# Side-chain changes in a minibinder for a DUF2383 protein

The target is a DUF2383 domain-containing protein from Fulvivirga.

Target sequence: MDTKVSSEVKEIFEVLNERIRGYEKAAEHVRSTEYRSLFEKHMRESRNFENELRPYSEKAPEEAGTRIQGDTWRYWMGLKGALSSDKDESMLEACIRGEKAAIDKYEHVLEDDDLPTDLRTVLRRQLAEIRTSHDNLERLEDLE

Starting minibinder, the initial template: SDLDRRILDIIRRLRRAVKRAGEPLNDAEEALFEEMDGFLDLMFHGGASEESFREFERVAERFAAAIERRRAQQ

Folding the sequences together gives this model.
Amino acid sequence: MDTKVSSEVKEIFEVLNERIRGYEKAAEHVRSTEYRSLFEKHMRESRNFENELRPYSEKAPEEAGTRIQGDTWRYWMGLKGALSSDKDESMLEACIRGEKAAIDKYEHVLEDDDLPTDLRTVLRRQLAEIRTSHDNLERLEDLE
Amino acid sequence: SDLDRRILDIIRRLRRAVKRAGEPLNDAEEALFEEMDGFLDLMFHGGASEESFREFERVAERFAAAIERRRAQQ
């Protein structure tokens, strides 16, 4: 197992775990059943992404945990949800910011020219799907 | 990092203060909350700097004080 590649995939697991927990928090606060279903779909998407990446890391996604920055953002989302008069718009805004964090991590890992070709292909597809989610959330926020 | 942990500790204290005082925020409290949200967004994406942390901390102290004043008057 290439140690650098395994470490980079572990970083992807961290951001995917943060994405899952962030969408879970947002789903707890939104009033729209349609938004709740969308957020739960993105949680399942992230779990599927983790499963596709398991062969490239020594640590399972369950062992990777989250970053302190993601924990911090999730605590803040809890306050936003509790205090916001427009919970649906507030949670959409928070999820858009969380999606940017995942995108940034994927882009950074993809700068490694030494990634195995099959891993690079998987990461690029996953990144494209996260970008689509981000763009969809922005369109929904604009309609609010 | 040390700044990241200090930010988290501040947020935990704010959460407890808000729970004690109850909802909703008044206009002044809401404005301070939006300032903090902006600083956290910058630090979440761009990384915490000493300057960004100090600004967040100043606003957080003002928010906490406003929340406590309102609670004490209830």

All structures and effects on binding described here are computed, with each outcome judged from a predicted interface rather than measured.

## Step 1: p.Arg12Lys

The predicted effect of p.Arg12Lys is neutral. Arg12, in the binder's first helix, lies against the target's Tyr75, and lysine does the same. Both offer a long aliphatic stem and a positive tip, so little changes for the aromatic ring. The template keeps arginine.

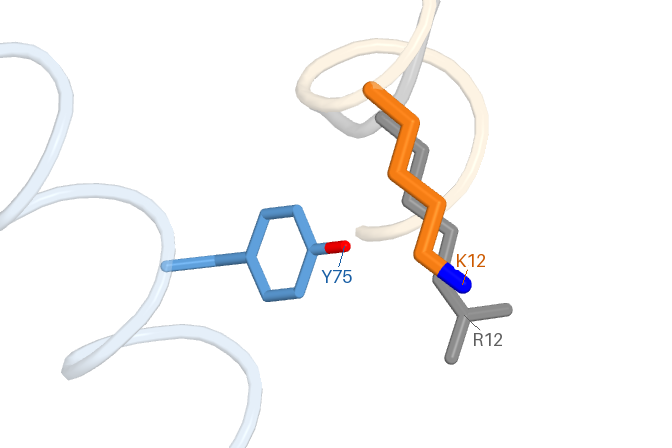
The binder's p.Arg12Lys beside target Tyr75, with the old side chain in gray, the new one in orange and the target in blue. Throughout, dashed lines are the polar contacts of just the one model drawn; only those that persist from model to model count as bonds in the text.

## Step 2: p.Arg15Asn

With p.Arg15Asn, predicted binding stays about the same. One turn further along the helix, Arg15 rests on the target's Leu79, whereas the shorter, uncharged asparagine only grazes Leu79 and Tyr75. Neither arginine's reach nor its charge seems essential in this template, which remains unchanged.

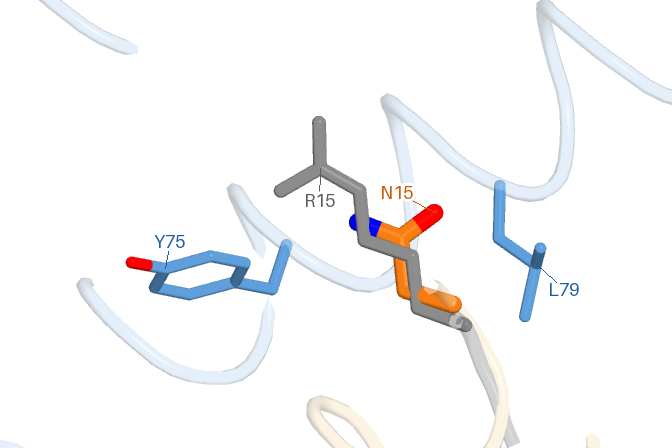
The p.Arg15Asn mutation near target Tyr75 and Leu79.

## Step 3: p.Ile11Thr

The p.Ile11Thr mutation makes no appreciable predicted difference and is not retained. Ile11, also in the first helix, touches the target's Tyr75 and Trp76. Threonine, smaller and more polar but still branched, keeps only the Trp76 contact, which apparently suffices.

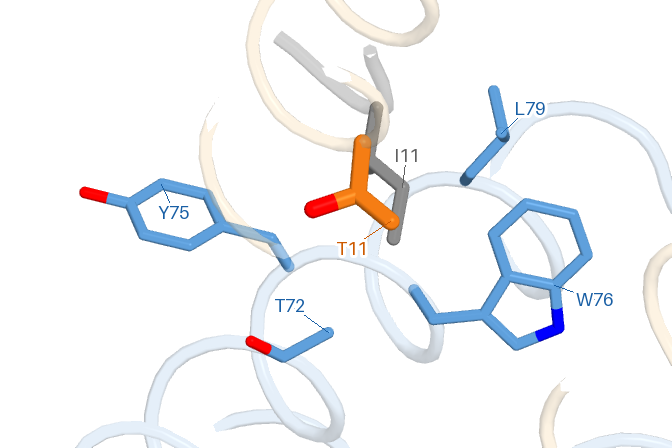
The p.Ile11Thr mutation with target Thr72, Tyr75, Trp76 and Leu79.

## Step 4: p.Leu8Glu

The p.Leu8Glu variant is expected to be a weaker binder. Leu8 in the first helix fits against the target's Ile68, Thr72 and Tyr75, but glutamate reaches only Tyr75. Nearby, the binder's Asp4 loses its hydrogen bond to target Gln69, and its Arg5 leaves Ile68. A carboxylate is probably a poor substitute for leucine on this largely nonpolar patch. Leucine stays.

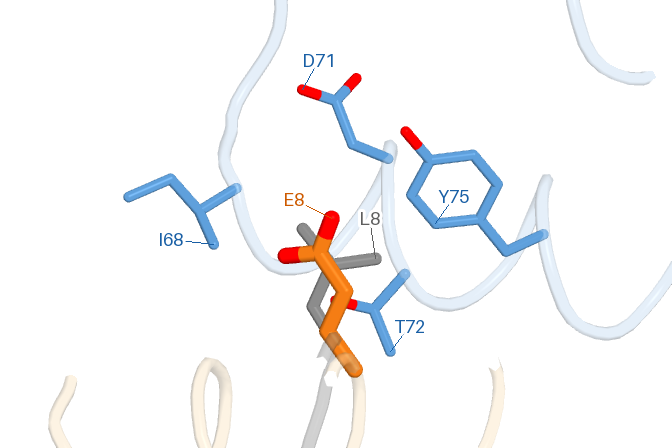
The p.Leu8Glu mutation with target Ile68, Asp71, Thr72 and Tyr75.

## Step 5: p.Leu25Val

For p.Leu25Val, the predicted effect is negligible. Leu25 sits in the loop after the binder's first helix and meets the target's Leu83. Valine preserves this hydrophobic contact despite being shorter, and the template stays as it is.

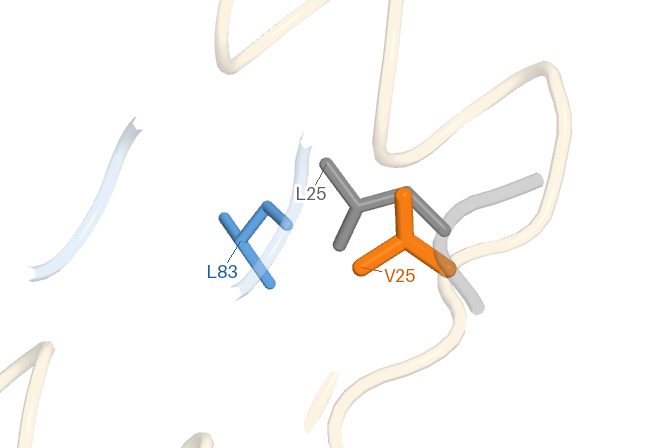
The p.Leu25Val mutation beside target Leu83.

## Step 6: p.Leu25Trp

Predicted binding is essentially unchanged by p.Leu25Trp. Tryptophan extends the loop's contact from target Leu83 to Ala82 and hydrogen-bonds to the Ala82 backbone. The binder's Phe63 also reaches Leu83, while its Val18 and Glu23 lose touch with that residue. These gains and losses may cancel, and the mutation is set aside.

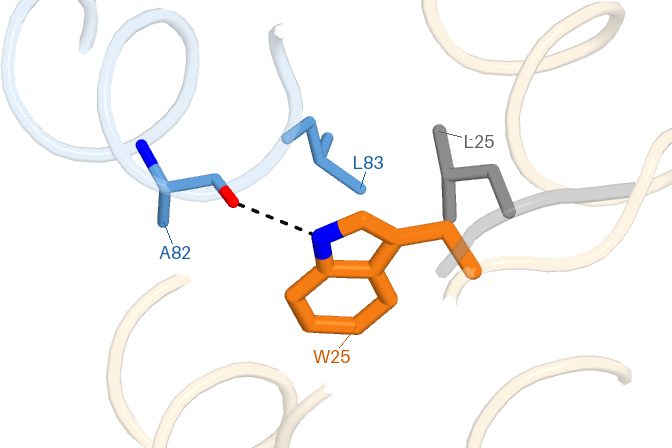
The p.Leu25Trp mutation beside target Ala82 and Leu83.

## Step 7: p.Leu25Pro

The p.Leu25Pro variant is expected to bind about as well as the template, which keeps leucine. Proline restricts the backbone, yet its ring still meets the target's Leu83. This loop position appears to accept nonpolar side chains of very different shapes.

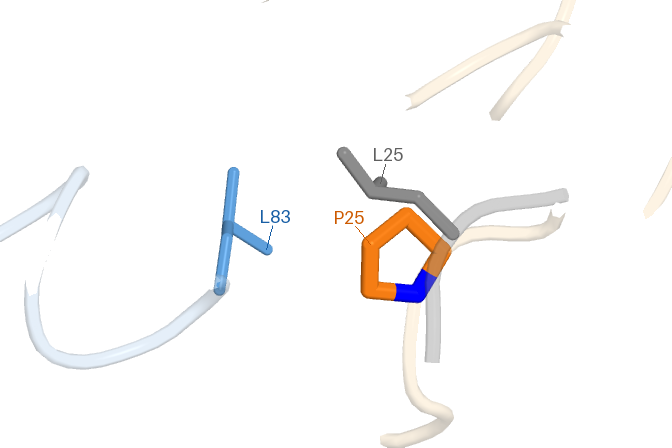
The p.Leu25Pro mutation beside target Leu83.

## Step 8: p.Asp41Ala

The predicted effect of p.Asp41Ala is positive. Asp41, in the binder's second helix, forms a salt bridge with the target's Arg97. Alanine gives up the ion pair but touches both Arg97 and Trp73. Its neighbors gain contacts too: binder Asp37 with target Lys80, Leu40 with Trp73, and Phe44 with Gly98. Some first-helix contacts lapse, including the Asp4 hydrogen bond to target Gln69.

A smaller, uncharged residue plausibly lets the second helix settle against the target, and that may be worth more than a salt bridge that must compete with water. This variant becomes the template.

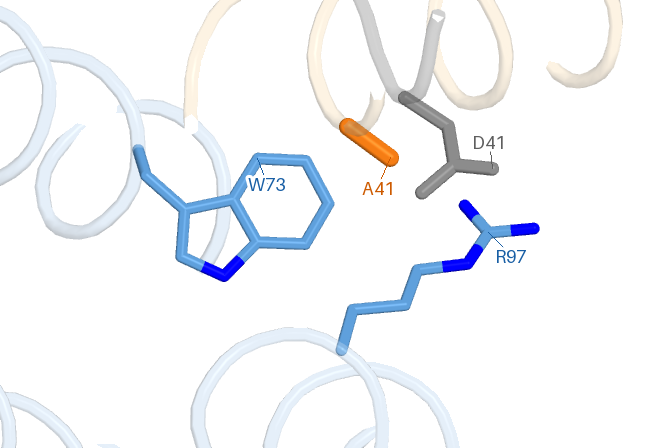
The p.Asp41Ala mutation with target Trp73 and Arg97.

## Step 9: p.Phe44Tyr

With p.Phe44Tyr, the design is expected to be a stronger binder, and the mutation is carried forward. Phe44, a turn further along the second helix, nestles among the target's Gln69, Gly70, Trp73, Gly98 and Ala101. Tyrosine keeps all these neighbors, although a backbone hydrogen bond to target Arg67 disappears. The added hydroxyl has no hydrogen-bond partner in this model, so the contacts do not explain the gain.

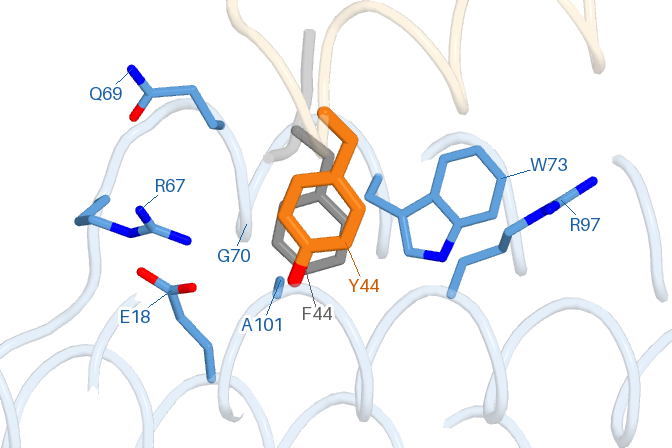
The p.Phe44Tyr mutation among target Glu18, Arg67, Gln69, Gly70, Trp73, Arg97 and Ala101.

## Step 10: p.Leu8Tyr

The p.Leu8Tyr mutation has a strongly negative predicted effect. In this template Leu8 contacts the target's Tyr75, as does its replacement, but the surroundings rearrange. The binder's Asp4 and Arg15 gain hydrogen bonds to target Thr72 and Tyr75, respectively, while binder Leu25 leaves Leu83 and Tyr44 loses Gly70 and Ala101. The bulky ring may shift the binder enough to loosen distant packing. Leucine is kept.

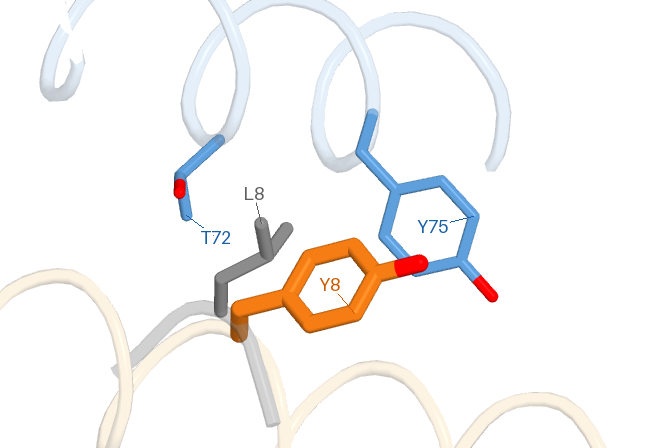
The p.Leu8Tyr mutation beside target Thr72 and Tyr75.

## Step 11: p.Arg12Met

No real change in binding is predicted for p.Arg12Met. Methionine lies on the target's Tyr75 as arginine does, which suggests that this contact relies on a flexible stem more than on charge. The template is unchanged.

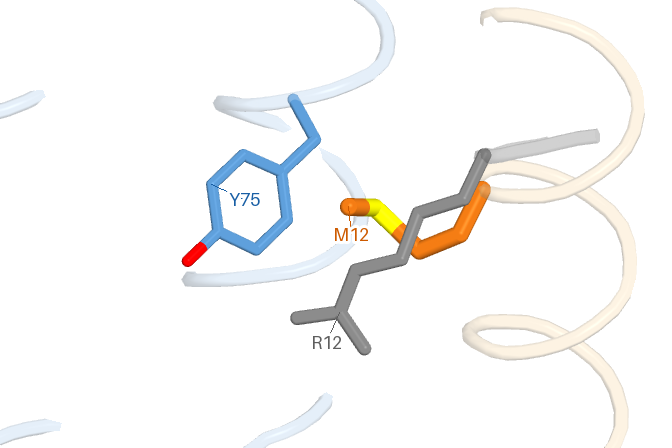
The p.Arg12Met mutation beside target Tyr75.

## Step 12: p.Arg15Glu

The p.Arg15Glu variant is expected to be a much weaker binder and is dropped. Glutamate retains arginine's contacts with the target's Tyr75 and Leu79 and adds a hydrogen bond to Tyr75. Elsewhere, binder Asp4 leaves target Ile68 and bonds to Thr72, while Tyr44 trades Gly70 and Ala101 for Thr72. Since asparagine is tolerated in step 2, the likelier cause is the new negative charge, or a shift accompanying its hydrogen bond, rather than the loss of arginine.

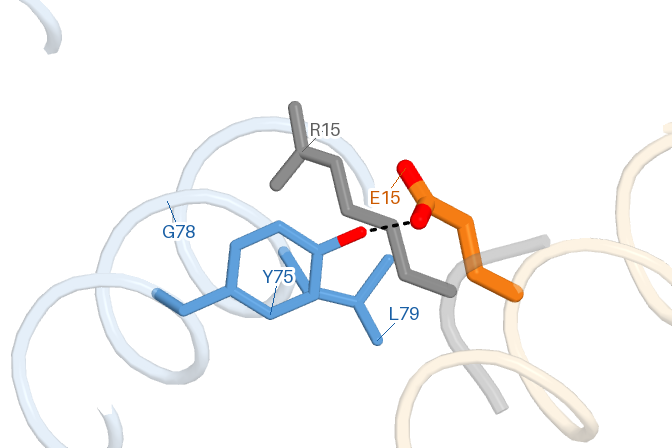
The p.Arg15Glu mutation with target Tyr75, Gly78 and Leu79.

## Step 13: p.Ala41Gly

For p.Ala41Gly, the predicted effect is positive. Alanine touches the target's Trp73 and Arg97, whereas glycine scarcely reaches either. However, the binder's Tyr44 now hydrogen-bonds to target Glu18, and its His45 meets Ala101. Glycine usually costs helix stability, but removing the methyl group may let these neighbors seat better, consistent with the earlier gain from shrinking aspartate. Gly41 enters the template.

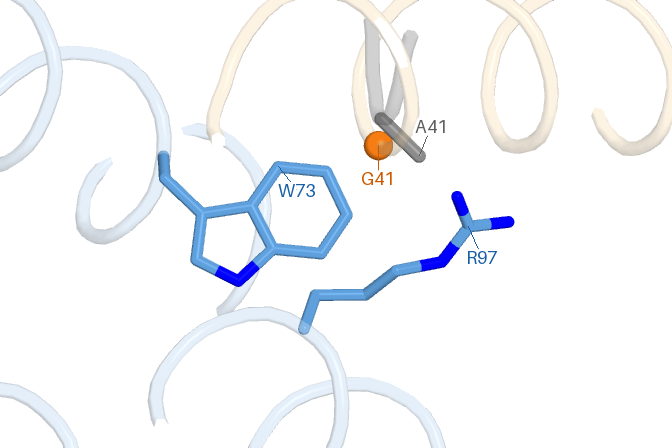
The p.Ala41Gly mutation with target Trp73 and Arg97.

## Step 14: p.Arg15Glu

On the Gly41 template, p.Arg15Glu has a large negative predicted effect. Glutamate keeps arginine's contact with target Leu79 and again hydrogen-bonds to Tyr75. The binder's Asp4 abandons target Ile68 and Gln69 for Thr72, and its Arg5 also loses Ile68. Even a salt bridge gained between binder Asp37 and target Arg97 does not compensate. The recurring pattern suggests a displaced first helix, and arginine stays.

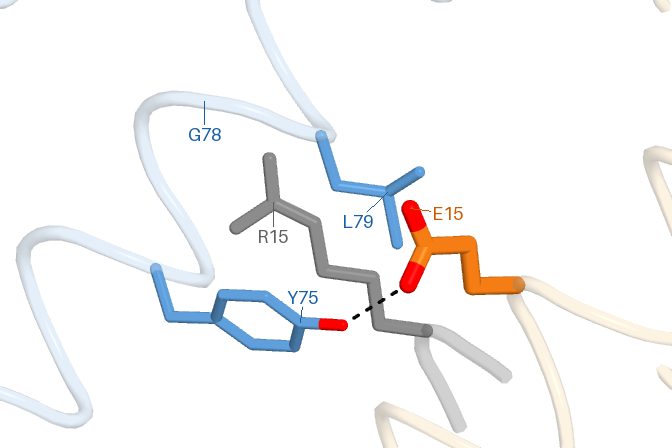
The p.Arg15Glu mutation on the Gly41 template, with target Tyr75, Gly78 and Leu79.

## Step 15: p.Arg12Lys

Applied to the current template, p.Arg12Lys is predicted to be neutral. Lysine preserves the contact with target Tyr75. The binder's Glu34 comes near the like-charged target Glu93, at no evident net cost. The mutation is not adopted.

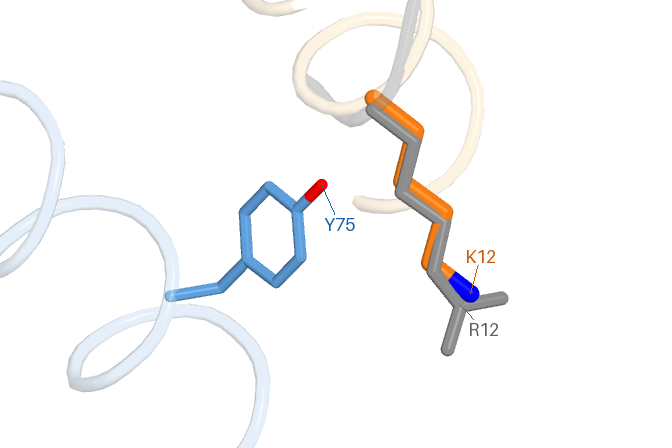
The p.Arg12Lys mutation on the Gly41 template, beside target Tyr75.

## Step 16: p.Ile11Val

The p.Ile11Val variant is expected to be neither a stronger nor a weaker binder. Ile11 here touches only the target's Trp76, while valine also meets Thr72 and Tyr75. Binder Val18 gains contact with target Leu79, and His45 hydrogen-bonds to target Asp104. These additions bring no clear predicted benefit, so isoleucine remains.

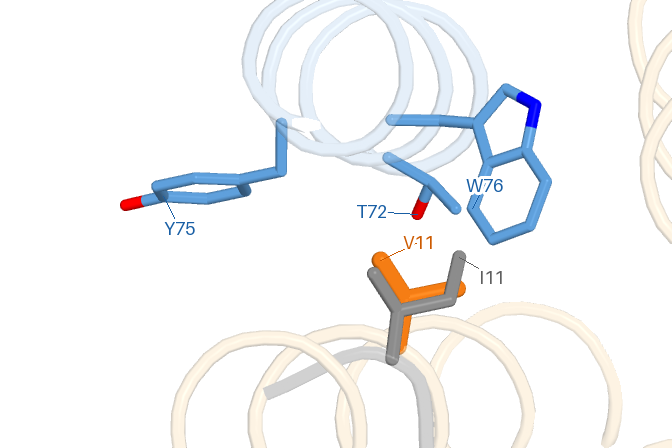
The p.Ile11Val mutation with target Thr72, Tyr75 and Trp76.

## The resulting design

The best design is the template from step 13, which differs from the start by p.Asp41Gly and p.Phe44Tyr. It is expected to be a much stronger binder than the starting design, and its interface is predicted with confidence.

Final sequence: SDLDRRILDIIRRLRRAVKRAGEPLNDAEEALFEEMDGFLGLMYHGGASEESFREFERVAERFAAAIERRRAQQ

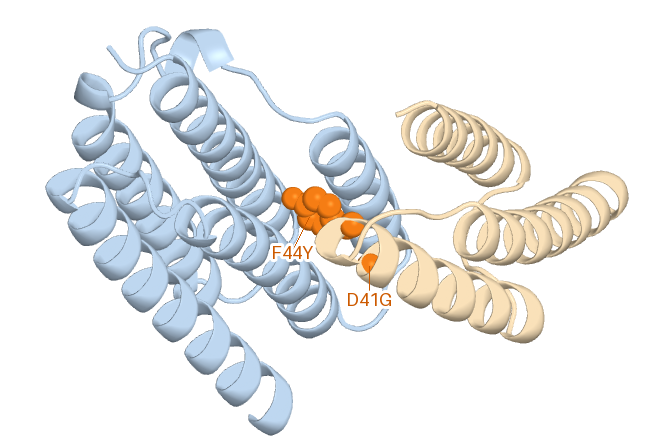
The final complex, with the target in pale blue, the binder in pale orange and the side chains that differ from the start as orange spheres.

## What this target wants from a binder

The predictions favor a close fit of the binder's second helix against the target's Trp73, Arg97, Gly98 and Ala101. Position 41 does best with minimal bulk: glycine is preferred to alanine, and alanine to aspartate despite its salt bridge. Position 44 favors tyrosine, whose ring fills the adjacent site and whose hydroxyl can reach target Glu18.

Binder Phe33, Met36, Asp37 and Leu40 surround the target's Trp76, with Asp37 also pairing with target Lys80. This largely hydrophobic cluster appears central to the modelled interface, although none of these binder residues is varied here.

On the first helix, the predictions favor leucine at position 8, facing target Thr72 and Tyr75. Other sites are more forgiving. Position 11 accepts isoleucine, valine or threonine beside target Trp76, position 12 accepts arginine, lysine or methionine against Tyr75, and position 15 accepts arginine or asparagine near Leu79. Loop position 25 tolerates varied nonpolar residues against target Leu83.

The substitutions to avoid are glutamate or tyrosine at position 8 and glutamate at position 15. The largest predicted losses all come with new hydrogen bonds, so an added polar contact is worth judging by what happens to the packing around it.